The binder covered a largely hydrophobic patch on a CHAD domain-containing protein from Gammaproteobacteria: a stretch of helical surface and the loops beside it, edged with charged side chains. All structures and changes in binding described here came from computer prediction, with nothing measured at the bench.

Target: MTGFIDELLAEVIGQQVALMSAVARLEARTDGEALHDLRIALRRLRSLLRPIRGVPGVEELEHAAAEVGRLSGPIRDLEVLLPALAAEGLRDALAVRRPVLESGYVAVLASQPLHRLQLCLDVWPALLRTAQRHAVLDGLHGRVRKRLRRQWKTLRAELADTTYEHWHPLRLRIKRVRYGLEAYPHDCSIPGSLLAPLKAAQSALGDWHDLEQWLLRCQREPDLAPVREVWTARFELARERAGRALSTLQQALAGH

Starting 64-residue minibinder: MTKRQRRAFIINLAMRLFLAKQFGPDFLDYFSSRSGLKDFTPEFFADMDFEDLVAELFREFDED

The predicted pose of the binder on its target:
């Protein structure tokens, strides 16, 4: 039987391989999904690391991954924005922003945080096995299960109040619970009937959040004014969908 | 500090020294002095891989 530490090691190595692939594809500029996949690998890595905080080396690895995320986030936001501008015919706005995207790719690929992350990942297998040999990891599996249960318990309590003022914290909590389940699918005790409502709520709140950010961008960037009305209409629909998704999740939770 | 905590600290220190080598001998010397490793010179650490650093730091610092 493969043990918890063996599985954890395999999962982190899997994200290292995914990261290396995404970096190579981003360098080549021939794959429009490379930065997205890079950020998926970062997110999955961070989701694996969060419940094992306190294990040696995790703080350095988490910090490096978070820095790459912070550096690459605005570039990914721009990458998603440009097709939306093209779809609305804002050619001048698109042309101004396209060179920023290319500069962003160069900056991510040349960044010290990415280099540091790769070094941390290279030493990770030896570090984890050393910690295991010195009994540093005793009881870790139980602590992970406890931390995942606590995150779920906190979300259940927070879902008692889904007024609009709480949507941003709820979005983040739902993401943390869902990503913890993705990272440790055998160590979560979330009822199966709640998985689809959780996924729907995460998706709907994500759409709502993204459109809110685009409208805020319209306030800061005058050349985006022509799309303000269209995006306001889409935002209102996304807000209604998020409200229904949260209500469905609350109702599903009440049956448990 | 518990025995587990001390061992975790030693392994973390080994990782930090291993990573510090990327910044060159002057930074490694600075890092060593701030970490209280007065008997350990940059030359002593320079050729150690991670496993060597772990073994040496445990020999020096892991006492019951």
């Amino acid at each position: 039987m493969t043990g918890f530490i063996d599985e954890l090691l395999a999962e982190v190595i899997g994200q290292q391989v995914a990261l290396m692939s995404a970096v190579a594809r981003l360098e080549a500029r021939t794959d429009g999904e490379a930065l997205h996949d890079l950020r998926i690998a970062l997110r999955r890595l961070r989701s694996l690391l969060r419940p094992i905080r306190g294990v040696p080396g995790v703080e350095e690895l988490e910090h490096a991954a978070a820095e790459v995320g912070r550096l690459s986030g605005p570039i990914r936001d721009l990458e998603v924005l440009l097709p939306a501008l093209a779809a609305e015919g804002l050619r001048d706005a698109l042309a101004v922003r396209r060179p920023v995207l290319e500069s962003g790719y160069v900056a991510v690929l040349a960044s010290q945080p990415l280099h540091r992350l790769q070094l941390c990942l290279d030493v990770w297998p030896a570090l984890l096995r050393t910690a295991q040999r010195h009994a540093v990891l005793d009881g870790l599996h139980g602590r992970v299960r406890k931390r995942l249960r606590r995150q779920w318990k906190t979300l259940r309590a927070e879902l008692a109040d889904t007024t609009y003022e709480h949507w941003h914290p709820l979005r983040l909590r739902i993401k943390r619970v869902r990503y913890g389940l993705e990272a440790y699918p055998h160590d979560c005790s979330i009822p199966g009937s709640l998985l689809a409502p959780l996924k729907a709520a995460q998706s709907a709140l994500g759409d709502w959040h993204d459109l809110e950010q685009w409208l805020l961008r319209c306030q800061r960037e005058p050349d985006l004014a022509p799309v303000r009305e269209v995006w306001t209409a889409r935002f209102e629909l996304a807000r209604e969908r998020a409200g229904r998704a949260l209500s469905t999740l609350q109702q599903a939770l009440a049956g448990h | 500090m518990t025995k587990r905590q001390r061992r975790a600290f030693i392994i973390n220190l080994a990782m930090r020294l291993f990573l510090a080598k990327q910044f060159g001998p002057d930074f490694l010397d600075y890092f060593s002095s701030r970490s209280g490793l007065k008997d350990f010179t940059p030359e002593f650490f320079a050729d150690m891989d991670f496993e060597d650093l772990v073994a040496e730091l445990f020999r020096e610092f892991d006492e019951d």

The binder's first helix ran across the target's Pro56, Glu60, Val123 and Leu127, while its third lay along the target from Val123 to His134. Each mutant was compared with its parent, the best design up to that point.

The first mutant changed arginine 7 to glutamine, methionine 15 to arginine and leucine 19 to isoleucine. Arg7 had hydrogen-bonded to the backbone of target His134, while Met15 and Leu19 covered the surface around target Cys120. It came out far behind in the prediction, with no reliable pose. Burying a charge at position 15 was a plausible cause.

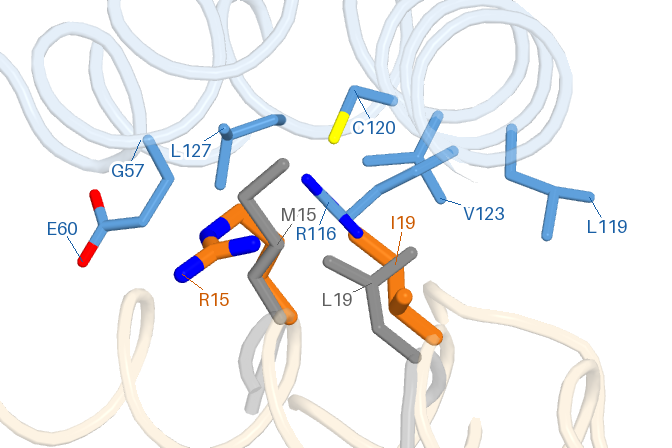
Methionine 15 to arginine and leucine 19 to isoleucine near target Cys120, Val123 and Leu127, with old side chains gray, new ones orange and target residues blue. Only one of the repeated predictions is pictured each time, with dashes for its possible hydrogen bonds; the text counts only contacts that most of the models share.

The next combined arginine 7 to leucine, glutamine 22 to serine, phenylalanine 50 to tyrosine and valine 54 to tyrosine. On the target, these positions had touched His134, Leu119, the Val123/Ala126/Leu127 patch and Thr130, respectively. The modelled interaction got much weaker, and the binder could not be placed with confidence. Two tyrosines may have crowded the third helix's contact face.

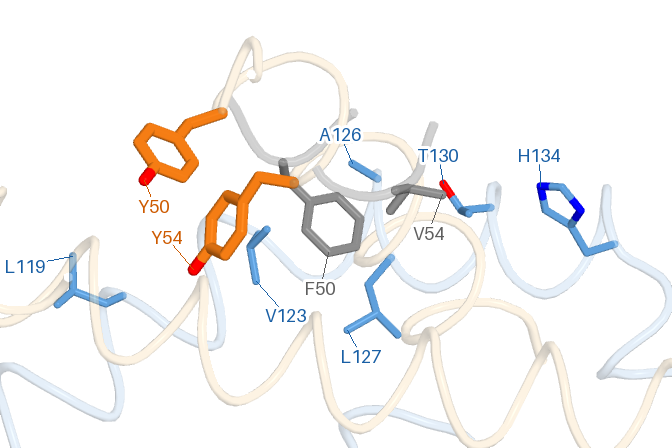
Phenylalanine 50 and valine 54 to tyrosine, laid onto the parent's pose near target Val123, Leu127 and Thr130.

Another mutant changed arginine 7 to alanine, asparagine 12 to glutamine and phenylalanine 27 to glutamate. Arg7 and Asn12 had hydrogen-bonded to the target backbone at His134 and Gly57; Phe27 had no lasting contact. It was predicted to bind more tightly and became the parent. Both hydrogen bonds went, but Ala7 rested on target His134, and binder Ala8 and Ile11 gained target Val136 and Leu127. A smaller residue 7 perhaps let the helix settle closer.

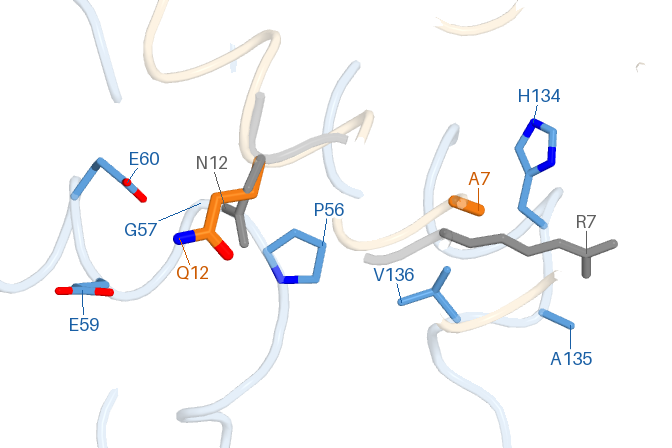
Asparagine 12 to glutamine and arginine 7 to alanine, with target Pro56, Gly57 and His134.

Arginine 4 to tyrosine, methionine 15 to glutamate and arginine 16 to glutamine followed. Arg4 had touched target Ala135 and Val136, Met15 lay in the hydrophobic center, and Arg16 formed salt bridges with target Glu59 and Glu60. The mutant came out behind in the prediction. The salt bridges vanished, Tyr4 lost target Val136, and Glu15 lost target Cys120 and Val123. A carboxylate probably suited this greasy spot poorly, especially beside an acid.

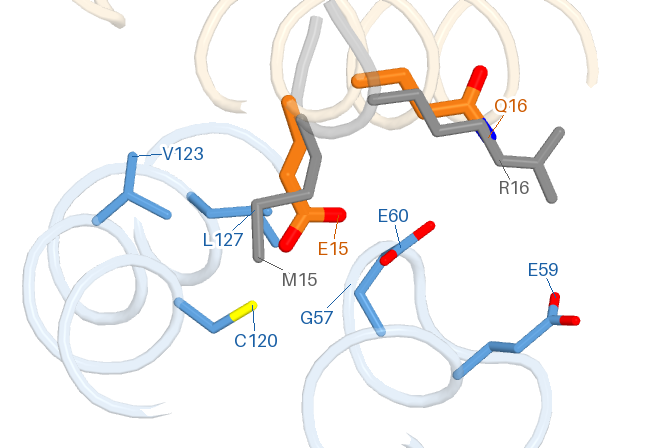
Methionine 15 to glutamate and arginine 16 to glutamine, with target Glu59, Glu60, Cys120 and Val123.

Next came arginine 4 to lysine, phenylalanine 23 to tyrosine and aspartate 64 to isoleucine. Arg4 had lain against the target's Ala135 and Val136, Phe23 against its Arg116, and Asp64 had no regular partner. Predicted binding was essentially unchanged, and the parent stayed. Lys4 traded target Val136 for a salt bridge with Asp138, and Tyr23 added target Gln112. These edges seemed to accept similar side chains.

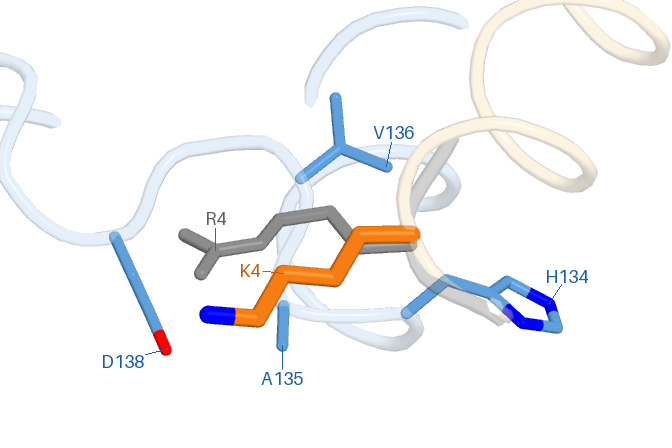
Arginine 4 to lysine beside target Ala135, Val136 and Asp138.

Alanine 8 to phenylalanine was tried with glutamine 12 to histidine and glutamate 51 to glutamine. Ala8 had sat against target Pro56 and Val136, Gln12 against Pro56, and Glu51 against Ala126. The set was predicted to weaken binding greatly. Phe8 kept only target Pro56, while His12 and Gln51 merely grazed the surface. A ring at position 8 may have propped the helix away.

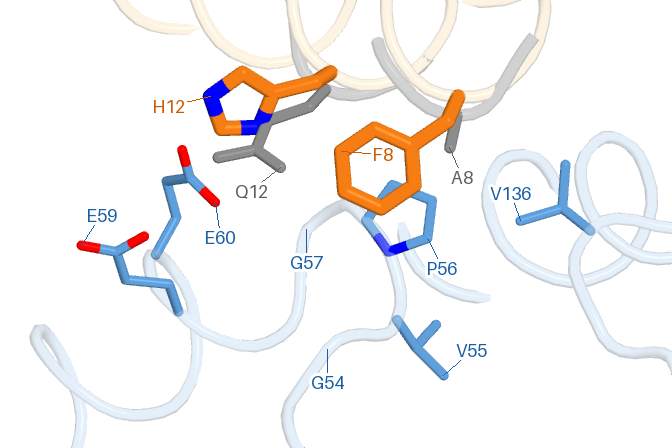
Alanine 8 to phenylalanine and glutamine 12 to histidine, with target Pro56, Gly57 and Val136.

Alanine 8 to tyrosine came with leucine 19 to arginine and phenylalanine 50 to tyrosine. Ala8 had faced the target's Pro56 and Val136, Leu19 its Glu60, Arg116, Leu119 and Cys120, and Phe50 its patch around Val123. The modelled interaction got far weaker, leaving no trustworthy pose. Bulk at 8, or a positive charge next to target Arg116, could have been responsible.

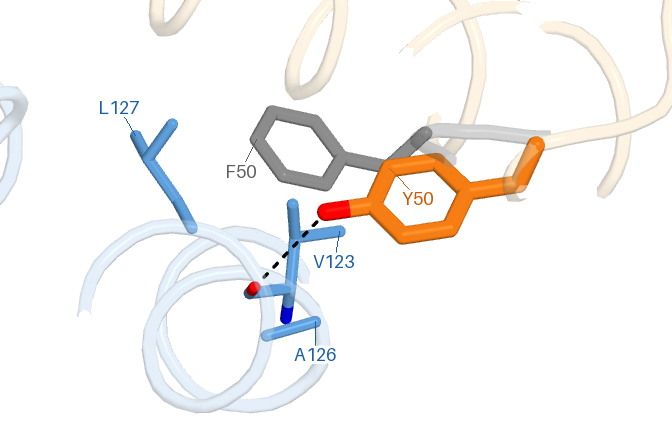
Phenylalanine 50 to tyrosine by target Val123, Ala126 and Leu127.

A further mutant carried arginine 16 to proline, phenylalanine 50 to leucine and phenylalanine 58 to tyrosine. The old residues had met the target's Glu59 and Glu60, its patch around Val123, and its His134, respectively. It was predicted to bind more weakly. Tyr58 kept its contact, but Leu50 lost target Val123 and Pro16 made no salt bridges. Proline, lacking a backbone NH, may also have strained the helix.

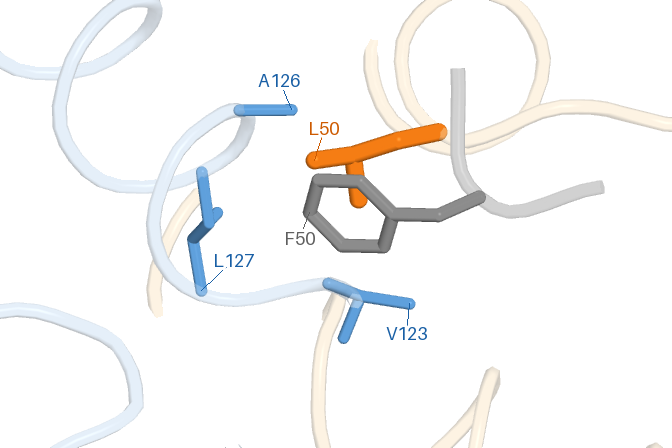
Phenylalanine 50 to leucine, with target Val123, Ala126 and Leu127.

Three loop replacements, proline 42 to leucine, phenylalanine 44 to aspartate and phenylalanine 45 to tyrosine, accompanied valine 54 to leucine. The loop residues had no consistent target contact, and Val54 only brushed target Thr130. This mutant came out ahead in the prediction, and all four were carried forward. Leu54 and binder Phe58 now packed against target Thr130, and binder Glu27 paired with target Arg116. Leucine's reach probably filled a gap, though the loop could have contributed indirectly.

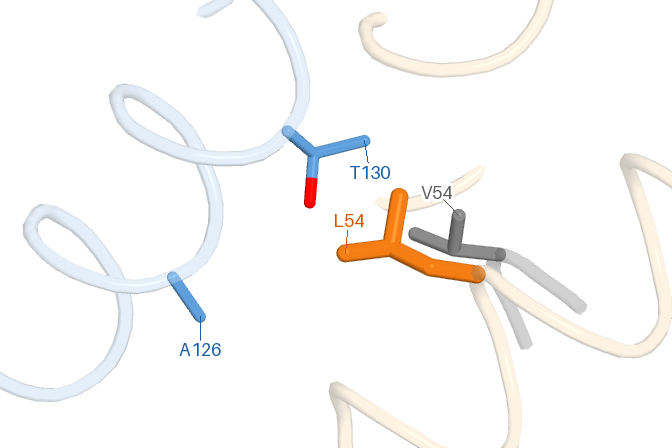
Valine 54 to leucine beside target Ala126 and Thr130.

Leucine 19 to valine was then combined with phenylalanine 23 to tyrosine and phenylalanine 50 to tyrosine. Leu19 had touched the target's Glu60 and Cys120, Phe23 its Gln112, His115, Arg116 and Leu119, and Phe50 its patch around Val123. The modelled interaction got weaker. Tyr50 kept its partners, Tyr23 lost target His115 and Leu119, and Val19 touched only target Arg116. Since Tyr23 had appeared earlier without a net cost, the shorter valine was the likelier culprit.

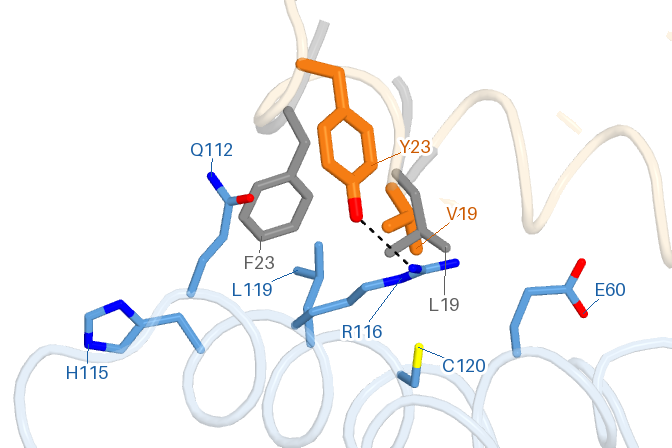
Phenylalanine 23 to tyrosine and leucine 19 to valine, with target His115, Arg116, Leu119 and Cys120.

Phenylalanine 23 to methionine and glutamate 27 to serine joined phenylalanine 50 to arginine and glutamate 51 to arginine. The first pair had engaged target Arg116 and its surroundings, the second the surface around target Ala126. Together they were predicted to weaken binding sharply. Met23 hardly reached the target, the salt bridge from position 27 disappeared, Arg50 kept only target Val123, and Arg51 came free. Losing both rings likely stripped away much hydrophobic packing.

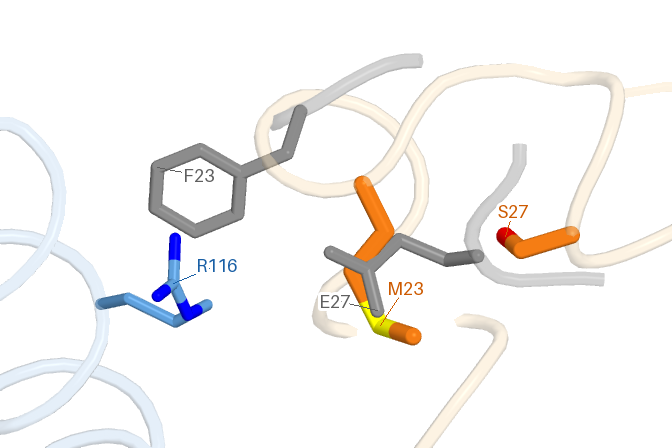
Phenylalanine 23 to methionine and glutamate 27 to serine near target Arg116, with the parent laid onto the new pose.

Another set comprised alanine 7 to methionine, alanine 8 to phenylalanine, phenylalanine 23 to arginine and glutamate 27 to glutamine. The alanines had rested on target His134, Pro56 and Val136, while Phe23 and Glu27 held target Arg116. The prediction put it far behind. Met7 and Phe8 kept their partners, but Arg23 and Gln27 made no lasting contact. Offering a positive charge to the target's arginine, in place of a ring and an acid, probably hurt.

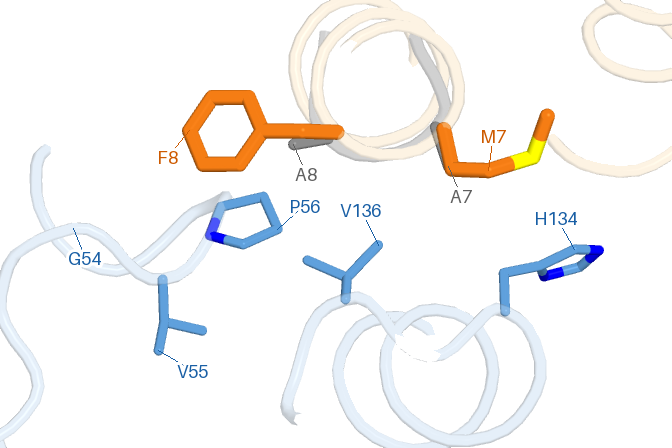
Alanine 8 to phenylalanine and alanine 7 to methionine, with target Pro56, His134 and Val136.

Isoleucine 11 to threonine was paired with phenylalanine 23 to tyrosine, glutamate 51 to proline and leucine 54 to histidine. Ile11 had nestled among target Pro56, Leu127, Thr130 and Ala131; the others touched the target's Arg116 region, Ala126 and Thr130, respectively. Predicted binding was much weaker, and no dependable pose emerged. Polar residues at 11 and 54, or proline within the third helix, might explain it.

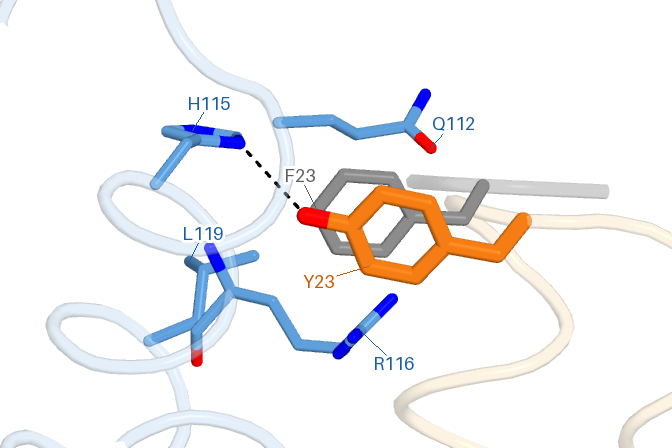
Phenylalanine 23 to tyrosine, with target Gln112, His115, Arg116 and Leu119.

Glutamine 12 to asparagine went with leucine 54 to arginine and phenylalanine 58 to isoleucine. Gln12 had hydrogen-bonded to target Glu60, Leu54 touched target Thr130, and Phe58 spanned target Thr130 and His134. The mutant was predicted to bind far more weakly, and its placement was uncertain. The starting design had docked with Asn12, so disrupted packing at 54 and 58 seemed more likely to blame.

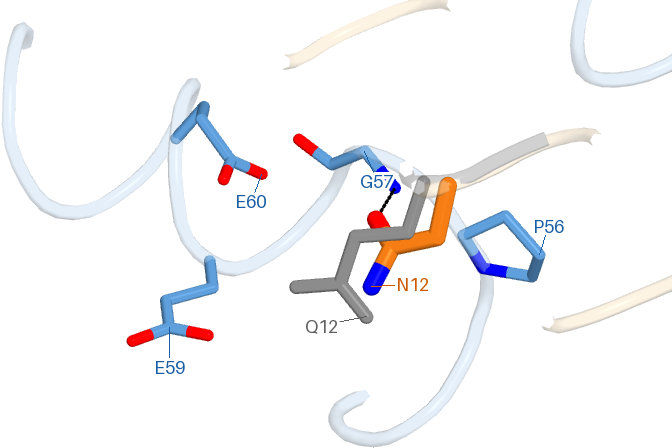
Glutamine 12 to asparagine near target Pro56, Gly57 and Glu60.

Arginine 16 to leucine was made alongside glutamine 22 to glutamate and tyrosine 30 to glutamate. Arg16 had formed a salt bridge with target Glu60, Gln22 touched target His115 and Leu119, and Tyr30 had no stable contact. The modelled interaction got stronger, and all three were kept. Leu16 still lay against target Glu60, Glu22 kept target Leu119, and binder Gln12 and Met15 gained contact with target Gly57. The salt bridge was apparently dispensable, though the contacts did not clearly explain the gain.

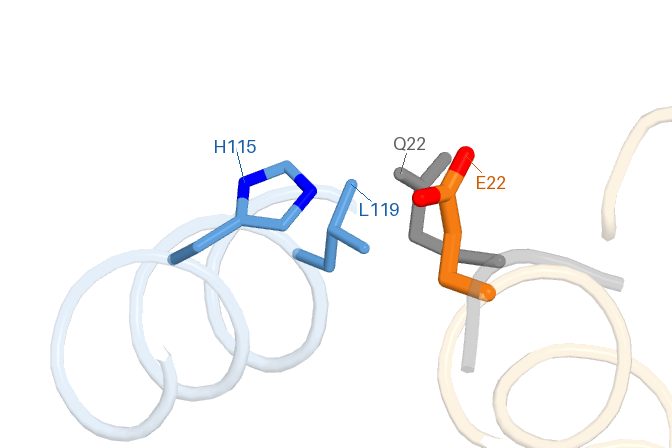
Glutamine 22 to glutamate beside target His115 and Leu119.

That mutant was the best overall, with a confidently modelled interface, and was predicted to bind far more tightly than the starting design.

Final sequence: MTKRQRAAFIIQLAMLLFLAKEFGPDELDEFSSRSGLKDFTLEDYADMDFEDLLAELFREFDED

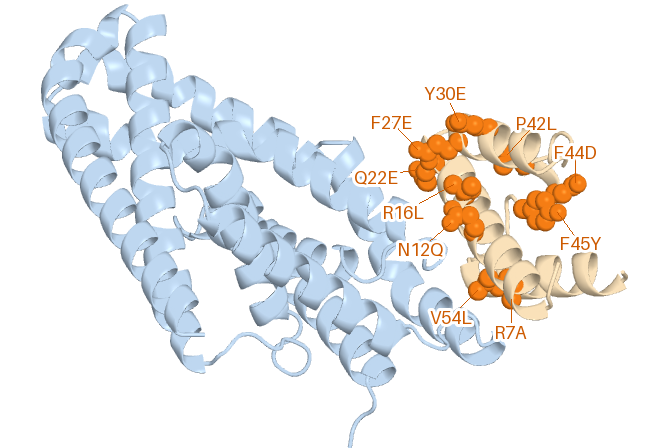
The final complex, with the target pale blue, the binder pale orange and side chains that differ from the start as orange spheres.

Because replacements always came in groups, lessons about single positions remained inferences. The predictions favored a hydrophobic center, with binder Ile11, Met15, Leu19 and Phe50 covering target Pro56, Cys120, Val123 and Leu127, and binder Leu54 and Phe58 over target Thr130 and His134. They favored small alanines at binder positions 7 and 8, against the target's His134 and Val136. At the edges, they favored binder Phe23 and Glu27 by target Arg116, glutamine at 12 and leucine at 16 by target Glu60, and arginine or lysine at 4 by target Asp138. They disfavored mutants with charges at binder positions 15, 19, 50 or 54, rings at 8, prolines within helices, or positive side chains facing the target's Arg116.